Designing a minibinder against an Oceanithermus DUF4388 domain-containing protein

The target was a DUF4388 domain-containing protein from Oceanithermus.

Target sequence: MELSGNLKELDFAQLVALIANMEGVLELWNLPRRRSAQLFIKRKKLRCVRMNGAFLDPLQAKALMAELAAGTQAAFEFTAKPFRTPCDPPLNWPLDKLLLTVFTQYDERLRYLDRLPDPDRRFRLTALANPDGSLFLRAAGPLLLRDEGATAREIAHDLRLPLDQVRYYLHKLLQRDKVEPAK

Starting binder sequence: MLSRPERRAILRGAILAPGSGYVLRYRRRIRAGDPDVSPRARRFVEAYLRAVDRIVDRILRRLA

This is the structural model for those sequences.
């Protein structure tokens, strides 16, 4: 089975709901900055994400999913076909849990938009943080462990993540006292 | 002999069971009127369950 169209006509939530129970590849193109991506779906799980020819790490893959959940425009084609998992290690994320998480975080981010930390405010880890406690802490920990800490802008640049998503992650860590302002 | 509604419920459950269970947990929250369920999450749950129902209906028609 092949299904093609545009996210303007069939939004990402509706598209994933149609294909979640299938095995195949969702191709996306005409993403902002002329990006293309492939989402590899098997057994109701997201297995790999490829963007512009390169497989994304888990944090980058989650960031693309959050971007699509926010309503980013793209053309799409889904092809239902078996595949050998092309990335290593594969992701093992149930699609329903993943999408409910990113849709909830998108709407939560909108509620907190005016409270997200300034992109250039510096933060560092507190003693309460477990550097292995989340994907974000594992990736951003080396920057946040420095005496001067790091800003959202620096973290987003270094990890190749959208700035507002990093600001959201820092906001959540602030709420739990896992990061603190640095000077 | 199971009625059509009973066969439908069993097939629907079998299709949903291999997932993580999050769609069903969110459905319960939506039915309870939970104001913290996000609009995008609600739309996804509704679309997902409609897609499952279409699969169930197709199977039932083939078995009739």
């Amino acid at each position: 089975m092949e299904l093609s169209g545009n996210l303007k006509e069939l939004d990402f939530a509706q598209l994933v709901a149609l294909i979640a129970n299938m095995e195949g590849v969702l191709e996306l193109w005409n993403l902002p900055r002329r990006r293309s991506a492939q989402l590899f779906i098997k057994r109701k799980k997201l297995r790999c994400v490829r963007m512009n020819g390169a497989f994304l790490d888990p944090l980058q893959a989650k960031a693309l999913m959050a971007e699509l959940a926010a309503g980013t425009q793209a053309a799409f084609e889904f092809t239902a076909k078996p595949f050998r998992t092309p990335c290593d290690p594969p992701l093992n994320w149930p699609l329903d849990k993943l999408l409910l998480t990113v849709f909830t975080q998108y709407d939560e981010r909108l509620r907190y938009l005016d409270r997200l930390p300034d992109p250039d405010r510096r933060f560092r880890l507190t003693a309460l943080a477990n550097p292995d406690g989340s994907l974000f802490l594992r990736a951003a920990g080396p920057l946040l462990l420095r005496d001067e800490g790091a800003t959202a802008r620096e973290i987003a640049h270094d990890l190749r993540l959208p700035l507002d998503q990093v600001r959201y992650y820092l906001h959540k860590l602030l709420q739990r006292d896992k990061v603190e302002p640095a000077k | 002999m199971l009625s059509r509604p009973e066969r439908r419920a069993i097939l629907r459950g079998a299709i949903l069971a291999p997932g993580s269970g999050y769609v069903l947990r969110y459905r319960r929250r939506i039915r309870a009127g939970d104001p913290d369920v996000s609009p995008r999450a609600r739309r996804f749950v509704e679309a997902y369950l409609r897609a499952v129902d279409r699969i169930v209906d197709r199977i039932l028609r083939r078995l009739a």

All structures and effects on binding described here were predicted by computer rather than measured.

The first step was the replacement P18E in the binder's first helix, where the proline only grazed target K44. There was reason to expect that P18E made binding stronger, and it was kept. The glutamate lay against K44 and formed a salt bridge with it, so pairing opposite charges was the likely benefit. Elsewhere, binder S20 and Y22 gained contacts with the target, while Y48 and A51 lost some.

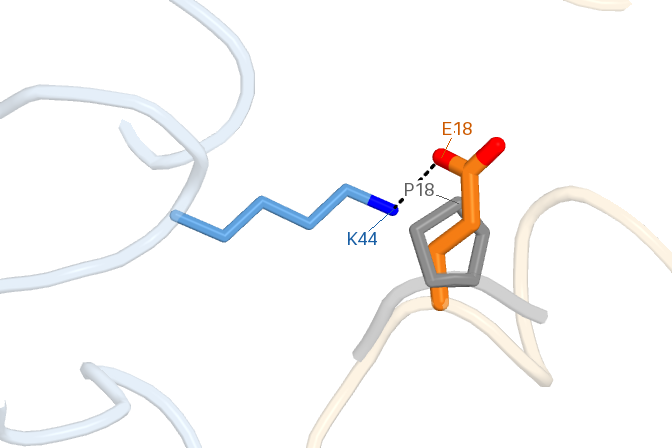
P18E beside target K44, with the old side chain in gray, the new one in orange and the target in blue. The close-ups each come from a single predicted structure, whose polar contacts are dashed; the text follows the consensus of the predictions, so the two can differ.

The next step combined S20G and A41I. Binder S20, in a loop, rested on target P94 and hydrogen bonded to D96, while A41, in the third helix, hardly reached target L100 and F103. The computed verdict was improved binding, and both replacements were carried forward. The isoleucine packed against L100 and F103, plausibly filling hydrophobic space that alanine left empty. The glycine gave up the serine's bonds, but the backbone of binder G21 and Y22 now bonded to D96. Binder E18 traded its salt bridge for a backbone hydrogen bond to K44. Either replacement could have supplied the gain.

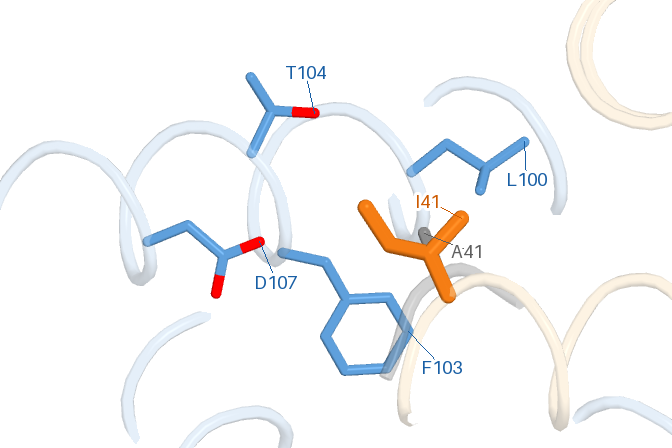
A41I with target L100, F103, T104 and D107.

Then came L16M, R40Q and A47Y. Binder L16 brushed target K44, and A47 brushed Q14 and A17. Binder R40 hydrogen bonded to the backbone of target A69 and lay against F103 and Y106. What these replacements produced was much weaker predicted binding, and they were dropped. The methionine changed little and the tyrosine reached Q14, but the glutamine retained only the F103 contact. Losing arginine's long reach was a plausible cause, though it was not tested alone.

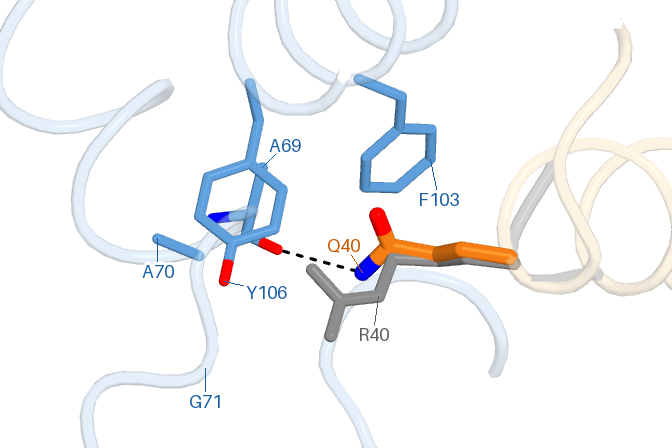
R40Q with target A69, A70, F103 and Y106.

The following step made G21N, V23I and A47K. Binder G21 and V23, at the start of the second helix, both bonded to target D96 through their backbones, and V23 also packed against it. Binder A47 sat at the edge of contact with target Q14 and A17. With these replacements, the modelled association seemed to deteriorate sharply, and they were discarded. No reliable bound arrangement emerged. Crowding near D96 or at position 47 was possible, but the cause could not be assigned.

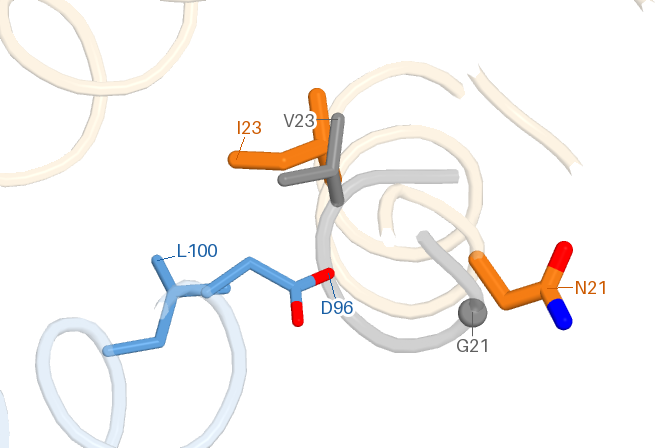
V23I and G21N with target D96 and L100.

Next were Y22A, R27H and I55L. Binder Y22 made a backbone hydrogen bond to target D96 and packed on D96 and K97, R27 had no lasting contact, and I55 rested on target N21. There was reason to expect stronger binding, and this became the best design so far. The alanine preserved the tyrosine's contacts, suggesting that the ring was dispensable. The leucine still met N21, the histidine stayed clear of the target, and binder E18 lost its backbone bond to K44. The contacts did not explain the improvement.

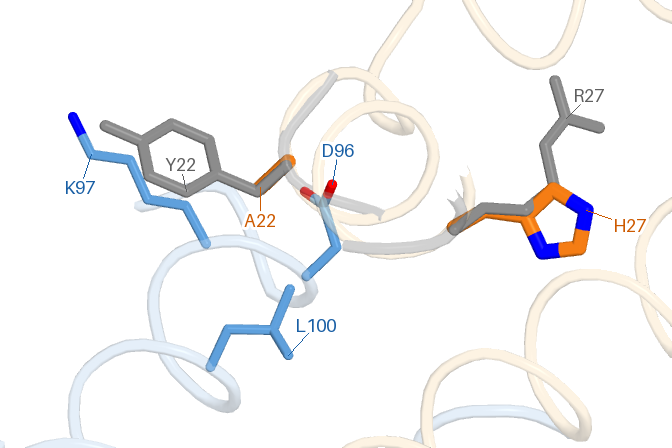
Y22A and R27H with target D96, K97 and L100.

A22K then changed that new alanine, which lay against target D96 and K97. The predicted verdict was greatly reduced binding, so alanine stayed. The lysine kept the backbone bond and the K97 contact but no longer packed on D96. Since the much larger tyrosine had been accommodated here, size alone was an unlikely explanation. More probably, the new positive charge was repelled by K97.

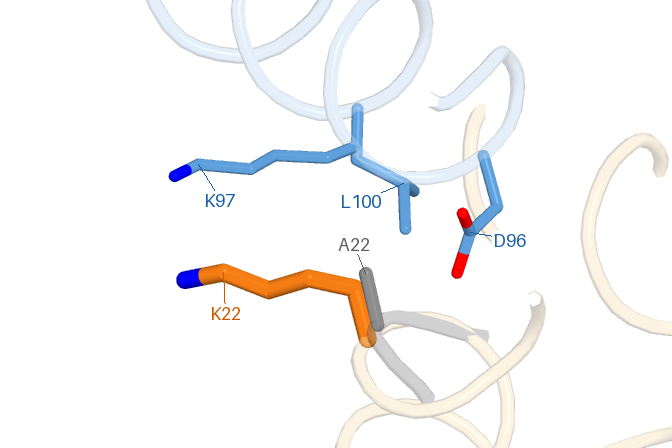
A22K with target D96, K97 and L100.

Another step paired F44I with R54Q. Binder F44, in the third helix, nestled among target A13, A17, D96, L99, L100 and F103, whereas R54 only skimmed target L18. What the pair produced was far weaker computed binding, and it was set aside. The binder could not be placed with confidence. The likelier culprit was F44I, since a short, branched side chain would struggle to fill a largely hydrophobic pocket as the flat ring did.

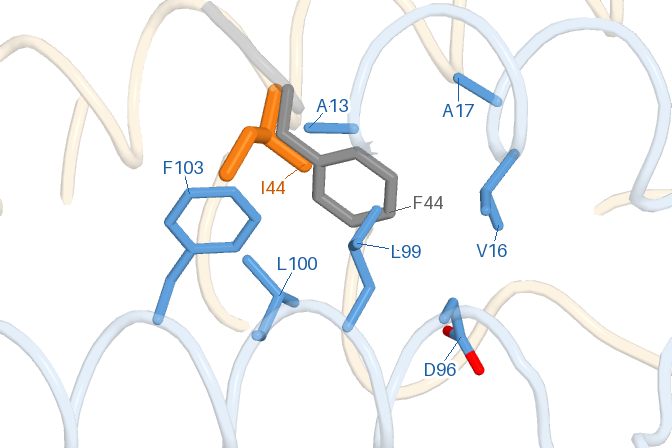
F44I with target A13, V16, A17, D96, L99, L100 and F103.

R54M and L55Y followed, further along the same helix, where binder R54 was marginally in touch with target L18 and L55 lay on N21. With these replacements, the predicted association seemed to hold, and the best design so far was retained. The methionine made no steady contact, the tyrosine still rested on N21, and binder R40 picked up packing on target Y106. These positions appeared tolerant, which strengthened the suspicion against F44I in the previous step.

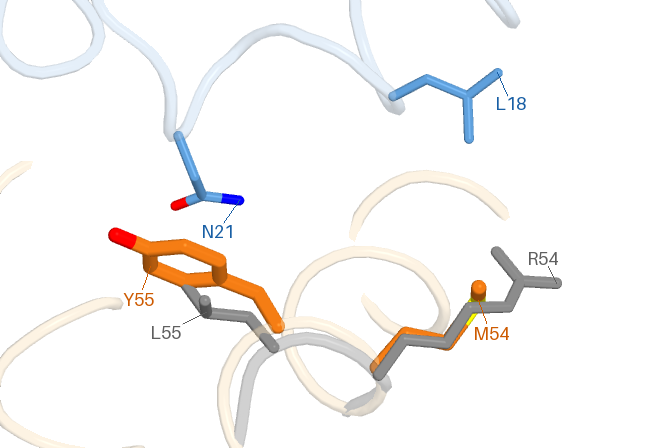
L55Y and R54M with target L18 and N21.

The next step brought I41L, F44Y and A51S. Binder I41 packed on target L100 and F103, F44 occupied the neighboring pocket, and A51 just reached target A17. There was reason to expect much weaker binding, and none was kept. The prediction gave no dependable complex. Tyrosine's hydroxyl may have been costly to bury in the pocket, although the differently shaped leucine or the polar serine could also have contributed.

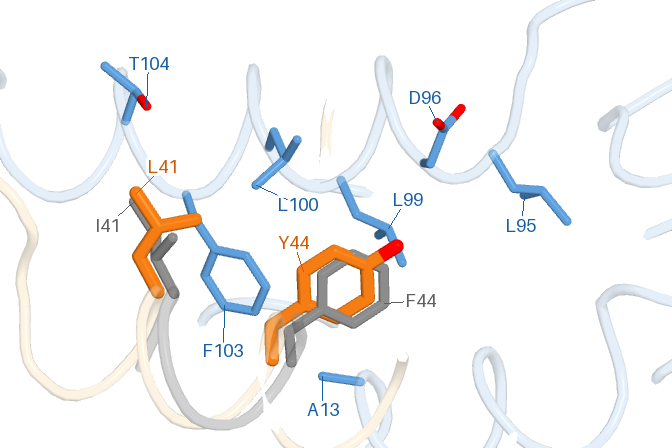
F44Y and I41L with target A13, L99, L100 and F103 among the surrounding residues.

S38A and A47R were then tried together. Binder S38, in the loop before the third helix, hydrogen bonded to target D107, and A47 lightly touched target A17. The modelled verdict was strongly reduced binding, and the pair was dropped. Alanine, lacking a hydroxyl, lost the bond to D107. The new arginine bonded to and packed on target Q14, and binder R40 gained a salt bridge with D107, so added contacts were no guarantee of improvement. The lost serine bond may have mattered, as may bulk at position 47, where tyrosine and lysine had also accompanied large declines.

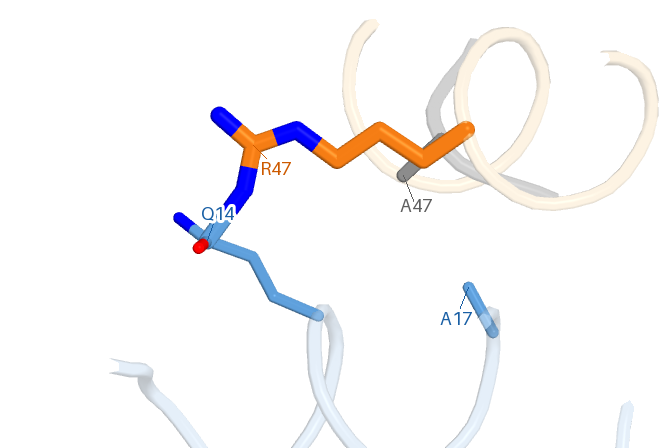
A47R with target Q14 and A17.

A further step joined F44I to Y48I. Binder F44 filled its pocket, and Y48, one helical turn along, covered target A17, A20 and D96. What this produced was far weaker predicted binding, and both rings were retained. No convincing placement was found. Shortening both side chains probably removed much of the central packing, but because F44I had already featured in a large decline, this said little about Y48 itself.

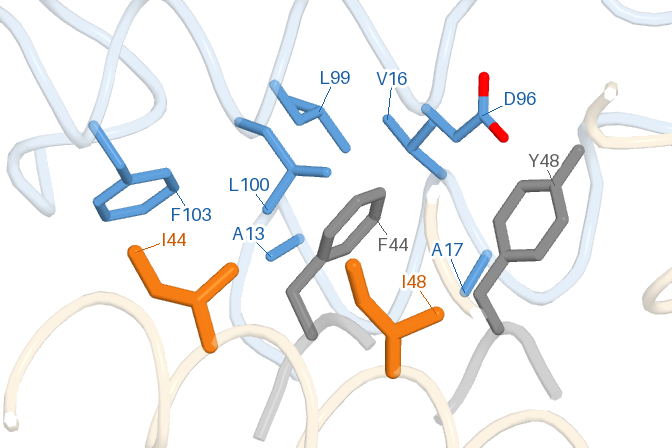
F44I and Y48I with target A13, V16, A17, D96, L99, L100 and F103.

Next came G21Q and L24Q in the second helix. Binder G21 bonded to target D96 through its backbone, and L24 had no persistent contact. With these replacements, the computed association seemed to improve, and both were adopted. Binder Q21 kept the backbone bond, Q24 remained out of contact, and R40 gained packing on target Y106. Position 21 evidently did not require glycine. Glutamine might have steadied the helix or suited an exposed surface, but the contacts offered no clear explanation.

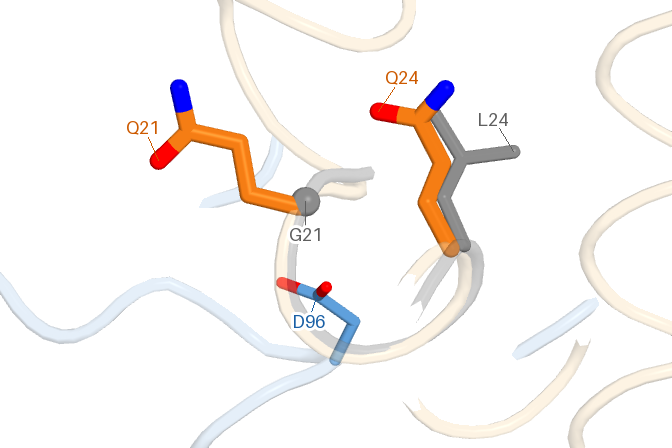
G21Q and L24Q with target D96.

G19D and Y48Q followed. Binder G19, in the loop between the first two helices, lay just within reach of target K44 and D96, while Y48 packed on A17, A20 and D96. There was reason to expect much weaker binding, and the pair was rejected. The complex could not be modelled reliably. Aspartate could have distorted the loop or repelled D96, and glutamine lacked tyrosine's broad packing surface.

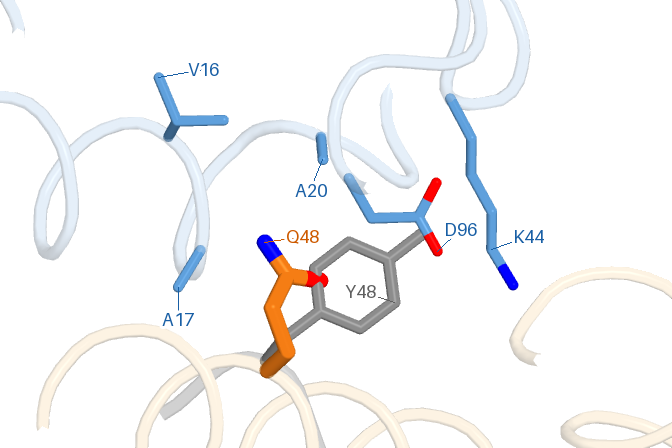
Y48Q with target V16, A17, A20, K44 and D96.

G19M then altered the same glycine, beside target K44 and D96, on its own. The predicted verdict was severely reduced binding, and glycine stayed. Again there was no trustworthy bound structure. With both a charged and a hydrophobic replacement faring badly, the loop probably needed glycine's small size or its unusual backbone freedom, despite its faint contacts.

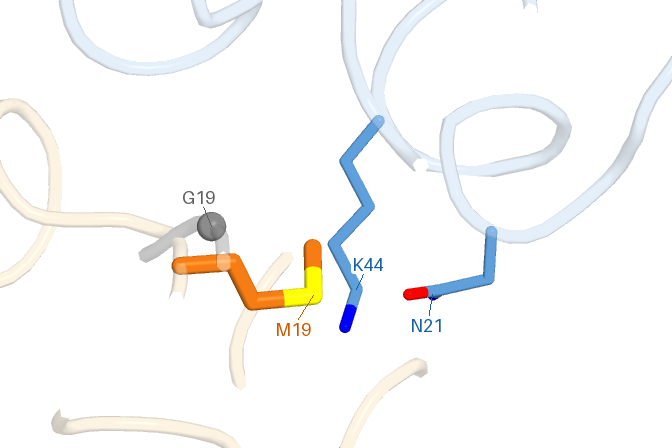
G19M laid onto the earlier design's pose, with target N21 and K44.

The next step combined I15V, G20F and R40M. Binder I15 made a backbone hydrogen bond to target K44, G20 grazed D96, and R40 bonded to the A69 backbone while lying on F103 and Y106. What they produced was much weaker modelled binding, and they were not kept. The binder's position was left uncertain. Phenylalanine may have crowded the loop, and methionine could not make arginine's hydrogen bond, but no single replacement could be blamed.

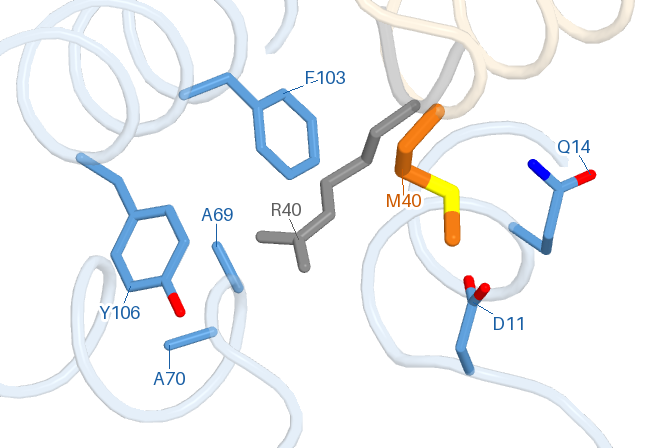
R40M laid onto the earlier design's pose, with target A69, A70, F103 and Y106 among the nearby residues.

The best design overall carried P18E, S20G, G21Q, Y22A, L24Q, R27H, A41I and I55L. It was predicted to bind far better than the starting design, with a confidently modelled interface in which binder E18 again formed a salt bridge with target K44.

Final binder sequence: MLSRPERRAILRGAILAEGGQAVQRYHRRIRAGDPDVSPRIRRFVEAYLRAVDRLVDRILRRLA

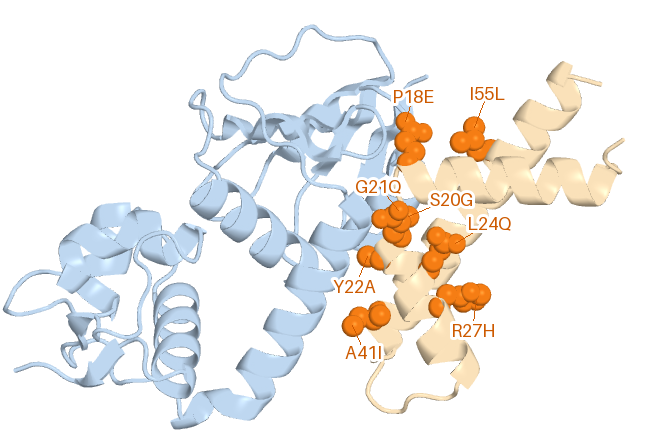
The final complex, with the target in pale blue, the binder in pale orange and the side chains that differ from the start as orange spheres.

For this target, the predictions favored a hydrophobic center on the binder's third helix: phenylalanine at 44 in the pocket by target L99, L100 and F103, isoleucine at 41 beside it, and tyrosine at 48 over A17 and A20. Binder Y26, never varied, added packing on target L100 and a hydrogen bond to T104. Around this center, the favored designs had glutamate at 18 facing target K44, the backbone of binder residues 21 to 23 bonding to D96, serine at 38 bonding to D107, and arginine at 40 reaching the A69 backbone. Position 55, on target N21, appeared to accept several hydrophobic side chains.

The predictions argued most directly against replacing binder G19 or putting lysine at 22, beside target K97. They also disfavored changing binder F44, Y48, R40 or S38 and enlarging G20 or A47, although those lessons came from combined replacements and were less certain.